# A nanobody against thioredoxin from the Patescibacteria group

The binder covered the surface around the active-site WCGPC motif of this thioredoxin, together with neighbouring loops, the edge of a strand and a short helix. All structures and outcomes here were computed rather than measured, so each shift in binding is a prediction.

Target sequence: MSLAVTSSNFSQEVLEFSGYVLVDFWANWCGPCQMLTPVIEEIEKENKVKVVKVDIDKDSQLAQKYNVNSIPTVLIFKNGQLQKNIIGFHSKQEYLSSISST

Starting nanobody: QVQLVESGGGLVRPGGSLRLSCAASGSSDIIDIMGWYRQAPGKQRELVARIFYYGETEYADSVKGRFTISRDNAKNAVYLQMNSLKPEDTAVYYCNAVVDGDPLRFYWGQGTQVTVSS

Predicted starting complex, target first:
Amino acid sequence: MSLAVTSSNFSQEVLEFSGYVLVDFWANWCGPCQMLTPVIEEIEKENKVKVVKVDIDKDSQLAQKYNVNSIPTVLIFKNGQLQKNIIGFHSKQEYLSSISST
Amino acid sequence: QVQLVESGGGLVRPGGSLRLSCAASGSSDIIDIMGWYRQAPGKQRELVARIFYYGETEYADSVKGRFTISRDNAKNAVYLQMNSLKPEDTAVYYCNAVVDGDPLRFYWGQGTQVTVSS
């Protein structure tokens, strides 16, 4: 299971990380979010990107800060800078191409 | 495309009651979840209560037994009956709707002020 992140550790795990971080905003009542979980886990296993998950029911502050108004939403950071905002369910290849293109 | 309009806020004394209403317009899709969040000055916005399309409810611990959420699916409306109000309930109350789909989309009202003061 990917690392769970809240506003309390987001800076350490995402903003201060050197490299790519894929931030998956989700909730347990979100069907497409559940379908995305195995895709995100496959991406994590390739060891090319750090993956973290934000449960919007446990911490709404991050969703507000990044203007996340729909789920699933994946934010891609590089060296602490937001690069991409990917909304809705997508294939593994679509996420990986977003990482390599930046 | 979904617009949420809140009403029913105001000033009440401790122990009083208010009923908040919110109506959604502009959606042809099912609104899976409707609910209320609140934000007091200097605090984070927090869930107060939500109700799913078929009637399942969830409440914050701080309001259980005092607040009751209900919805009218035909009107796309949600209501919050707030009883036994306390000064700690003072906040801007925001209506929230979650429209089913991929992605699930959230919509927020502009908020209605609730002030509980003697």

Numbering runs sequentially along each chain and follows no antibody scheme. The starting binder laid CDR3 residues D102 to F106 across target W29, C30 and P32 and the segments N69 to I71 and I87 to F89. Binder I33 and V98 also touched W29, while R50 paired with target D57. Framework residues Q44 and R45 reached target Q61 and S60. Each design was built on the best so far, the incumbent, and compared with it.

## Design 1: E56K

As a result of E56K, predicted affinity was lost. The change reversed a charge in CDR2, but neither glutamate nor lysine made steady contact with the target, so the contacts did not explain the decline.

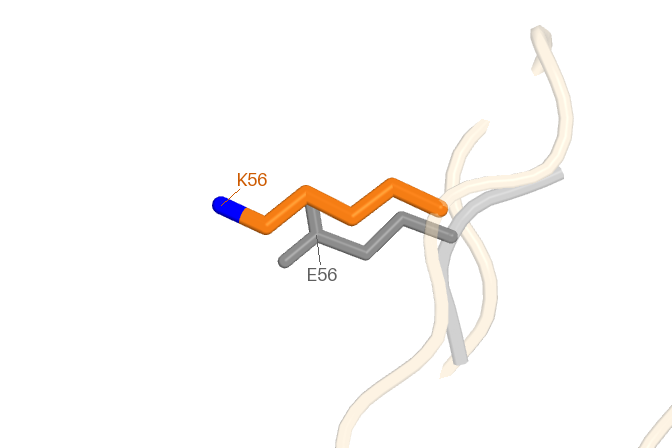
E56K is shown with the old side chain gray and the new one orange; target residues, blue in these close-ups, are too distant to appear. Throughout, dashed lines are the polar contacts of just the one model drawn; the text counts only contacts that most of the models share.

## Design 2: R50Q+P103L

Next to the incumbent, R50Q+P103L was predicted to bind far worse, and it could not be placed reliably. Glutamine removed the charge behind the CDR2 salt bridge to target D57. Leucine replaced the rigid CDR3 proline that had rested against target S70, I87 and G88. Either change could have been responsible.

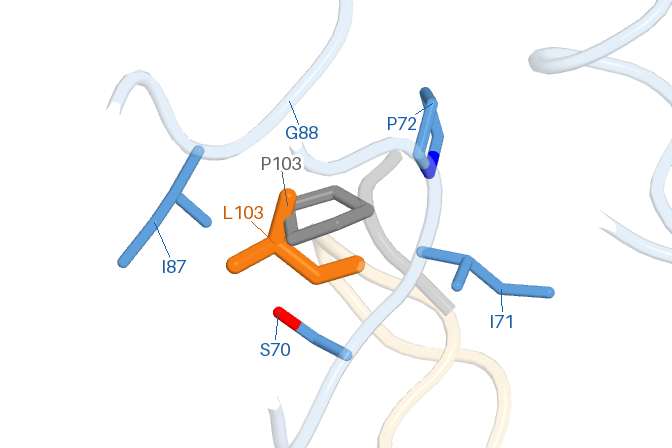
P103L is shown with target S70, I71, P72, I87 and G88.

## Design 3: G101D+F106V

With G101D+F106V, modelled binding deteriorated. In CDR3, V106 kept the backbone hydrogen bond to target N69 but lost phenylalanine's packing on W29, I56 and N69 to I71, plausibly because valine is too short. D101 lacked glycine's faint contact with target P32. Binder Y37 gained a hydrogen bond to target D57, while Q44 and R45 lost theirs and D102 left target P32. The two changes' effects could not be separated.

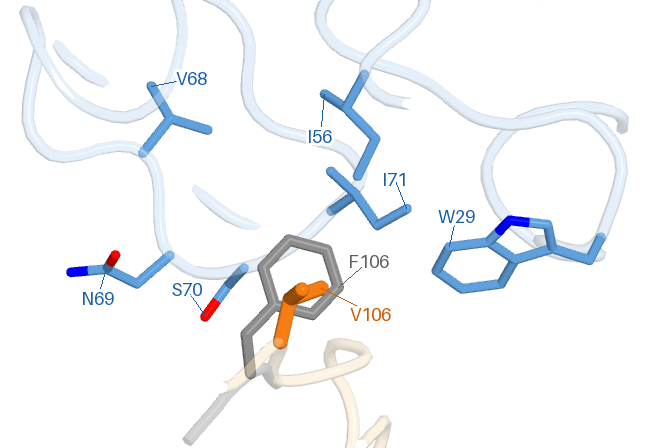
F106V is shown with target W29, I56, V68, N69, S70 and I71.

## Design 4: L104P

L104P was a strongly affinity-reducing change in the prediction, leaving no dependable pose. This CDR3 leucine had packed on target W29, C30 and P32 and bonded backbone to backbone with I71. Proline has no amide hydrogen and restricts the chain, so it probably disrupted both the pairing and the packing.

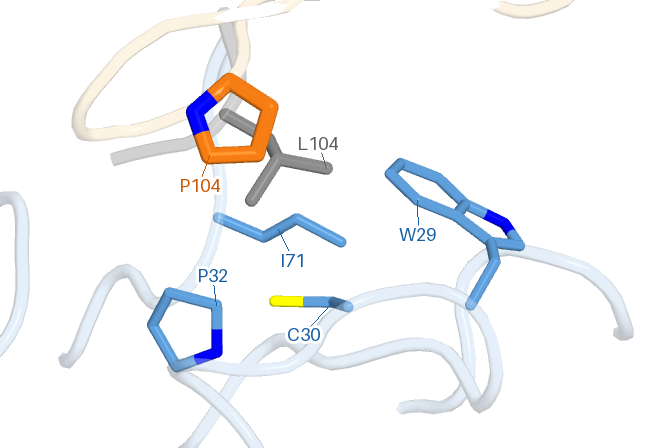
L104P is shown with target W29, C30, P32 and I71.

## Design 5: R50W+G101H

R50W+G101H cost a great deal of predicted affinity, and the binder's placement became uncertain. Tryptophan could not reproduce arginine's salt bridge to target D57, and histidine added bulk where glycine had just grazed target P32. Both were plausible causes.

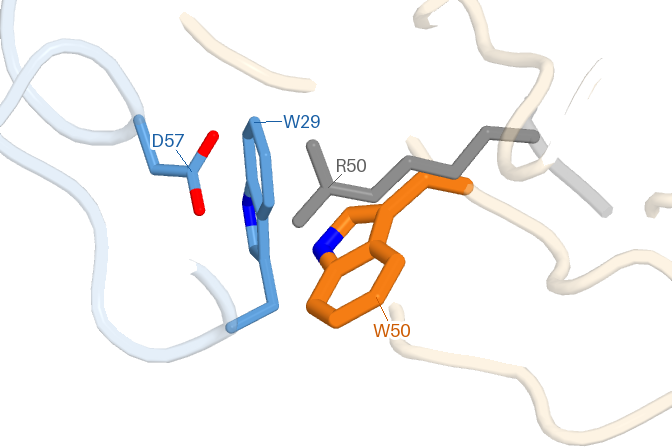
R50W is shown with target W29 and D57.

## Design 6: L104S+R105G

The L104S+R105G variant was expected to bind much worse than the incumbent, and no trustworthy complex emerged. Serine offered little nonpolar surface to target W29, C30 and P32. Glycine removed the side chain lying on target S70 and may also have loosened CDR3.

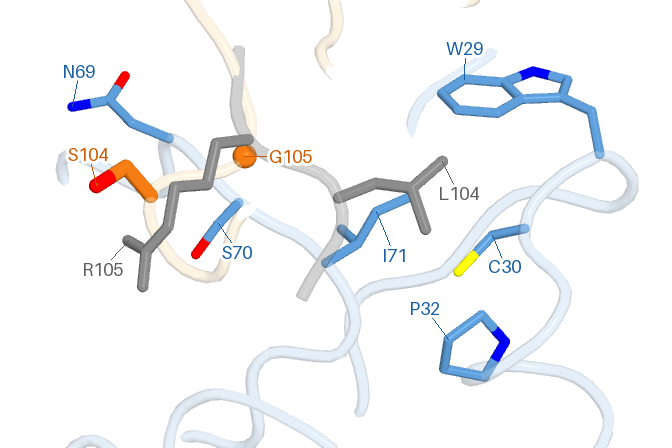
L104S+R105G is laid onto the earlier design's pose, with target W29, C30, P32, N69, S70 and I71.

## Design 7: R50L+R105S

Under R50L+R105S, computed binding deteriorated sharply, with no settled pose. Leucine left target D57 without its charged partner, and serine shortened the residue touching target S70. Suspicion was gathering on R50, although it had never been changed alone.

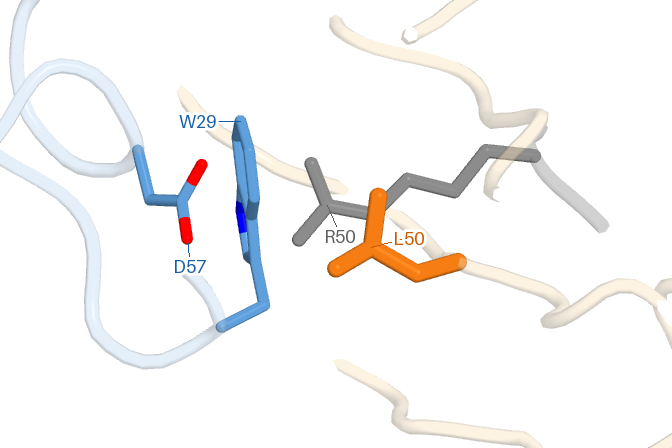
R50L is shown with target W29 and D57.

## Design 8: D102N+L104Y

D102N+L104Y was predicted to enhance affinity and became the incumbent. N102 kept aspartate's packing on target P32 and F89 and its hydrogen bond to the F89 backbone, and added contact with G88. Y104 retained all of leucine's partners, including the backbone bond to target I71. A neutral amide may suit this uncharged patch, and a ring may cover the active site more fully, but neither change was isolated.

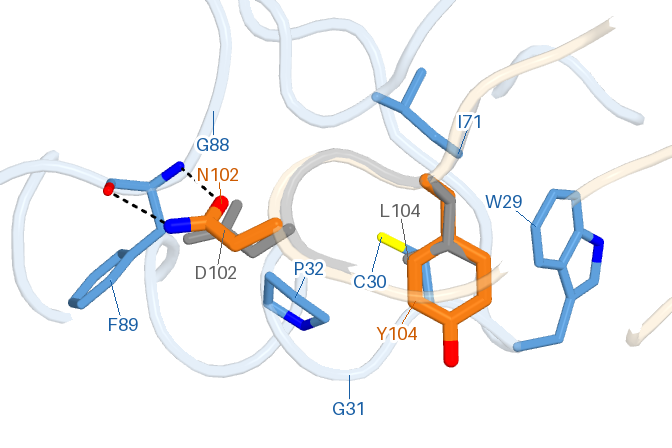
D102N+L104Y is shown with target W29, C30, G31, P32, I71, G88 and F89.

## Design 9: R50Y+Y104R

R50Y+Y104R brought a large loss of predicted affinity, and the model found no convincing orientation. The pair removed the salt bridge to target D57 and put a charge where tyrosine had covered the largely nonpolar W29, C30 and P32. Either might have been enough.

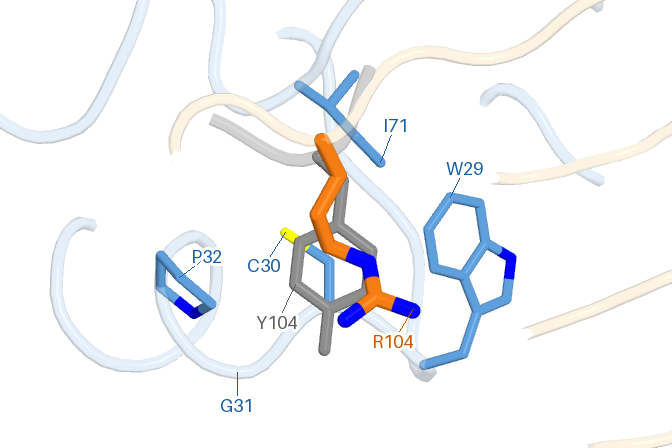
Y104R is shown with target W29, C30, G31, P32 and I71.

## Design 10: F52M+G101Y

Beside the incumbent, F52M+G101Y bound far worse in the model. In CDR2, M52 lost phenylalanine's packing on target W29, and Y101 found no steady partner. Neighbouring N102 came away from target G88 and F89, suggesting a disturbed loop, and binder Q44 stopped packing on target Q61. New contacts from binder Y37, R45 and R105 to target D57, Q64 and S70, respectively, did not compensate.

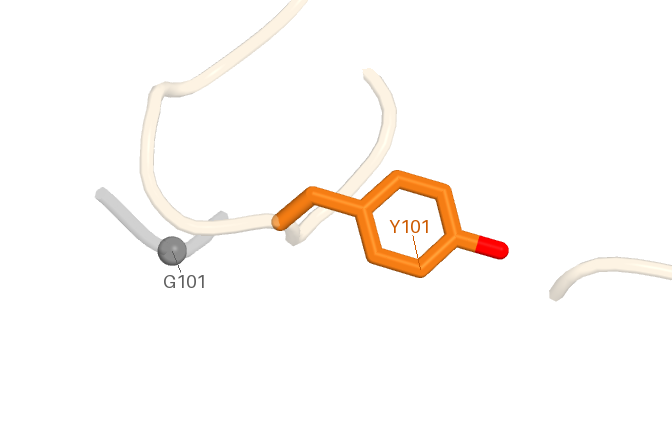
G101Y is shown with no target residue near enough to draw.

## Design 11: D32Y

With D32Y, predicted binding improved, and the change was carried forward. The CDR1 aspartate had made no steady contact, whereas tyrosine packed on target W29. Because this change came alone, the gain belonged to it, probably through added aromatic contact with the tryptophan.

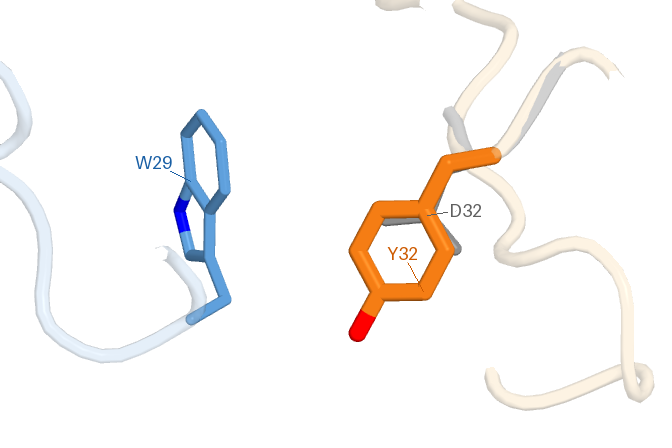
Binder D32Y is shown with target W29.

## Design 12: G101V

G101V was computed to be strongly affinity-reducing. Glycine had only brushed target P32, and valine made no lasting contact. The damage appeared nearby: binder N102 stopped packing on target G88 and F89, and Y104 on P32. Glycine probably allowed a loop shape that a branched side chain could not.

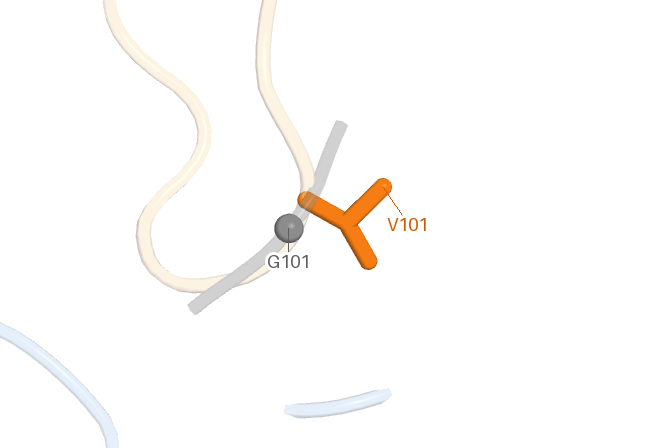
G101V is shown with no target residue within drawing range.

## Design 13: R50T+R105S

As a result of R50T+R105S, much predicted affinity was lost. R50, which by then packed on target W29 as well as pairing with D57, lost both interactions as threonine. S105 skimmed target N69 and S70 just as arginine had. The contacts therefore pointed to position 50, without proving it.

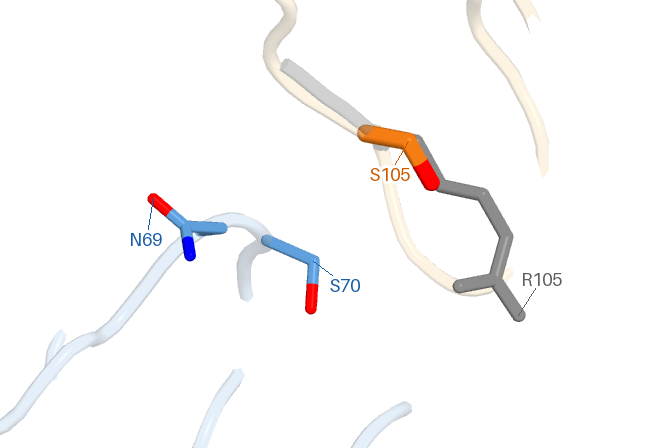
R105S is shown with target N69 and S70.

## Design 14: F52W+F106Y

F52W+F106Y was predicted to bind about as well as the incumbent, which stayed in place. W52 only grazed target W29. Y106 also left W29, but kept its other contacts and added S70 and a hydrogen bond to the V68 backbone. Binder Y37 bonded to target D57, and Q44 reached target S7 and D59. These gains may have offset the thinner coverage of the tryptophan.

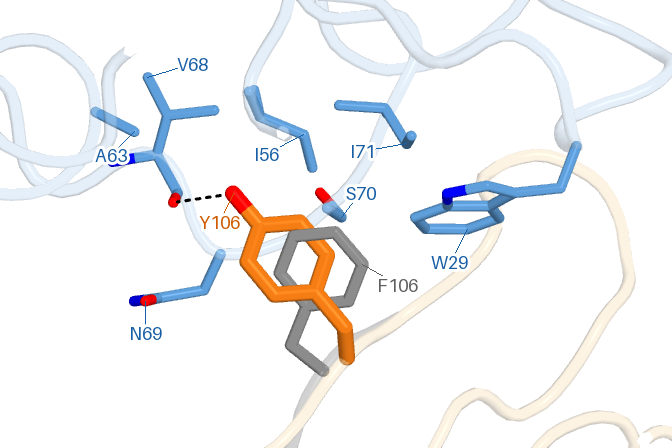
F106Y is shown with target W29, I56, A63, V68, N69, S70 and I71.

## Design 15: N102D+Y104F

For N102D+Y104F, modelled binding deteriorated. D102 kept the hydrogen bond to the target F89 backbone, but packed on P32 instead of G88 and F89. F104 preserved tyrosine's contacts despite lacking its hydroxyl. The visible difference lay at position 102, although a contribution from the hydroxyl could not be excluded.

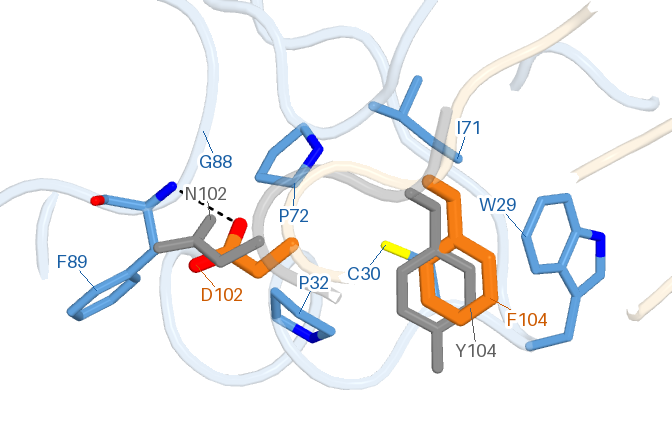
N102D+Y104F is shown with target W29, C30, P32, I71, P72, G88 and F89.

## Design 16: I33P

I33P was an affinity-reducing change in the model. Proline still packed on target W29, as isoleucine had, so the contacts gave no explanation. It may have strained the CDR1 backbone beside Y32.

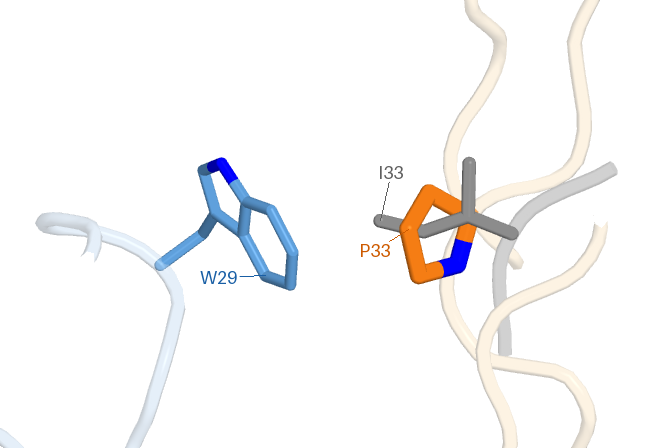
I33P is shown with target W29.

## Design 17: D29G+F106M

D29G+F106M gained predicted affinity and became the incumbent. Binder position 29, in CDR1, had no steady contact before or after. M106 kept the packing on target I56 and N69 and the backbone bond to N69, adding S70 while giving up W29 and I71. Flexible methionine may have fitted better, or glycine may have relaxed CDR1; the contacts did not settle the question.

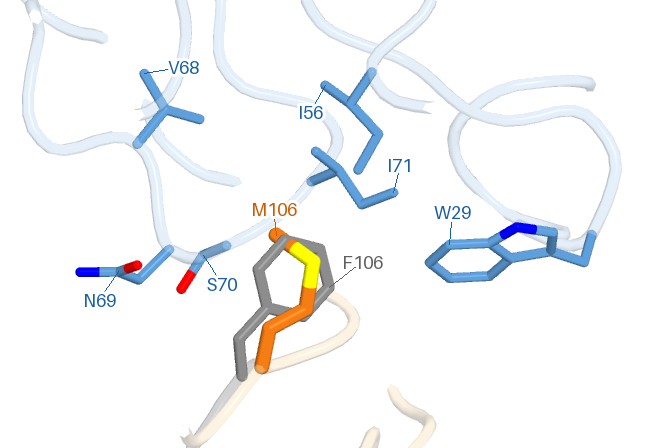
F106M is shown with target W29, I56, V68, N69, S70 and I71.

## Design 18: G101S

Compared with the incumbent, G101S was expected to bind far worse. Serine brushed target P32 as glycine had, yet binder N102 again lost its packing on target G88 and F89. That even a small side chain did this supported the inference that the loop depended on glycine's backbone freedom.

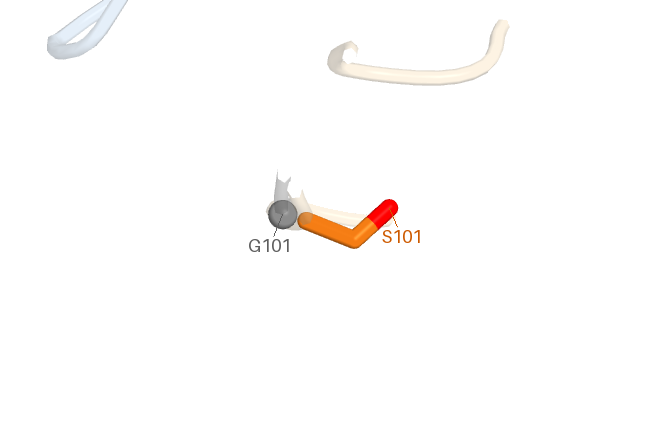
G101S is shown with no target residue close enough to appear.

## Design 19: P103G

With P103G, predicted binding deteriorated greatly. Proline had nestled among target S70, I71, I87 and G88, whereas glycine scarcely reached I71. Binder N102 also lost its packing on target G88 and F89 and its hydrogen bond to the F89 backbone. The proline ring apparently both filled this recess and held its neighbour in position.

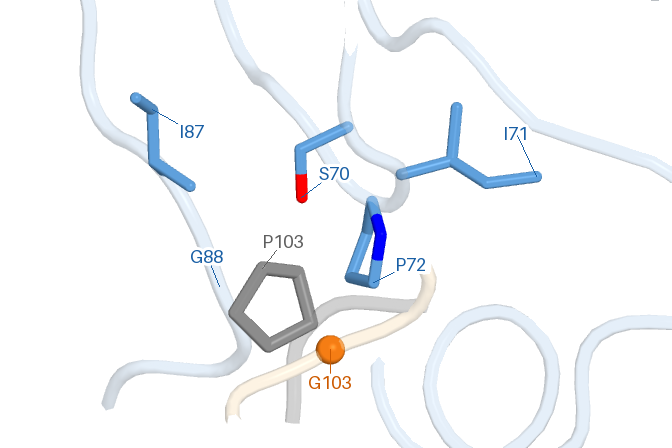
P103G is shown with target S70, I71, P72, I87 and G88.

## The best design

Design 17 was best overall, with a confidently modelled interface and far better predicted binding than the start. It carried D29G+D32Y+D102N+L104Y+F106M. In its complex, Y104 also hydrogen-bonded to the target G31 backbone, while Y32 was no longer among the steady contacts.

Final sequence: QVQLVESGGGLVRPGGSLRLSCAASGSSGIIYIMGWYRQAPGKQRELVARIFYYGETEYADSVKGRFTISRDNAKNAVYLQMNSLKPEDTAVYYCNAVVDGNPYRMYWGQGTQVTVSS

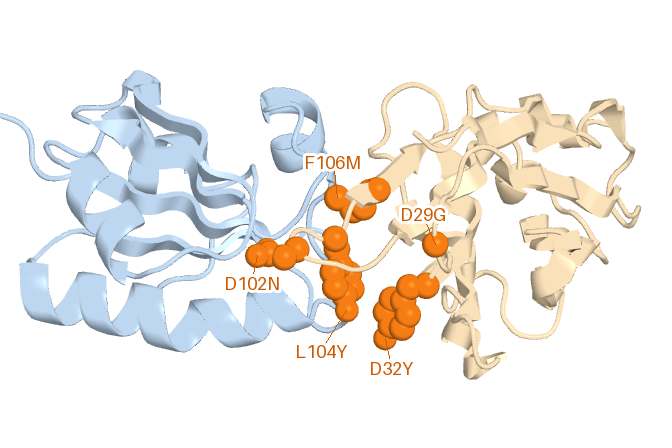
The whole final complex is shown with the target pale blue, the binder pale orange and side chains that differ from the start as orange spheres.

## What this target wants from a binder

The predictions favored a CDR3 bonded backbone to backbone with target N69 and I71, and shaped by G101 and P103. Asparagine at binder position 102 and tyrosine at 104 were favored as a pair, covering target G88 and F89 and the active site. Position 106 accommodated a sizeable, largely nonpolar side chain against target I56: methionine, phenylalanine or tyrosine.

Target W29 was the hub for nonpolar packing, surrounded by binder I33, R50, F52, V98 and Y104, and tyrosine at binder position 32 helped when introduced. Arginine at 50 appeared important for pairing with target D57: every design replacing it fared far worse, though each carried another change. Framework Q44 and R45 held the edge at target S60, Q61 and Q64.

The predictions argued against any side chain at binder position 101, against losing P103, against proline at 33 or 104 and against lysine at 56. Less directly, they disfavored serine or arginine at 104, valine at 106 and giving up the salt bridge from R50.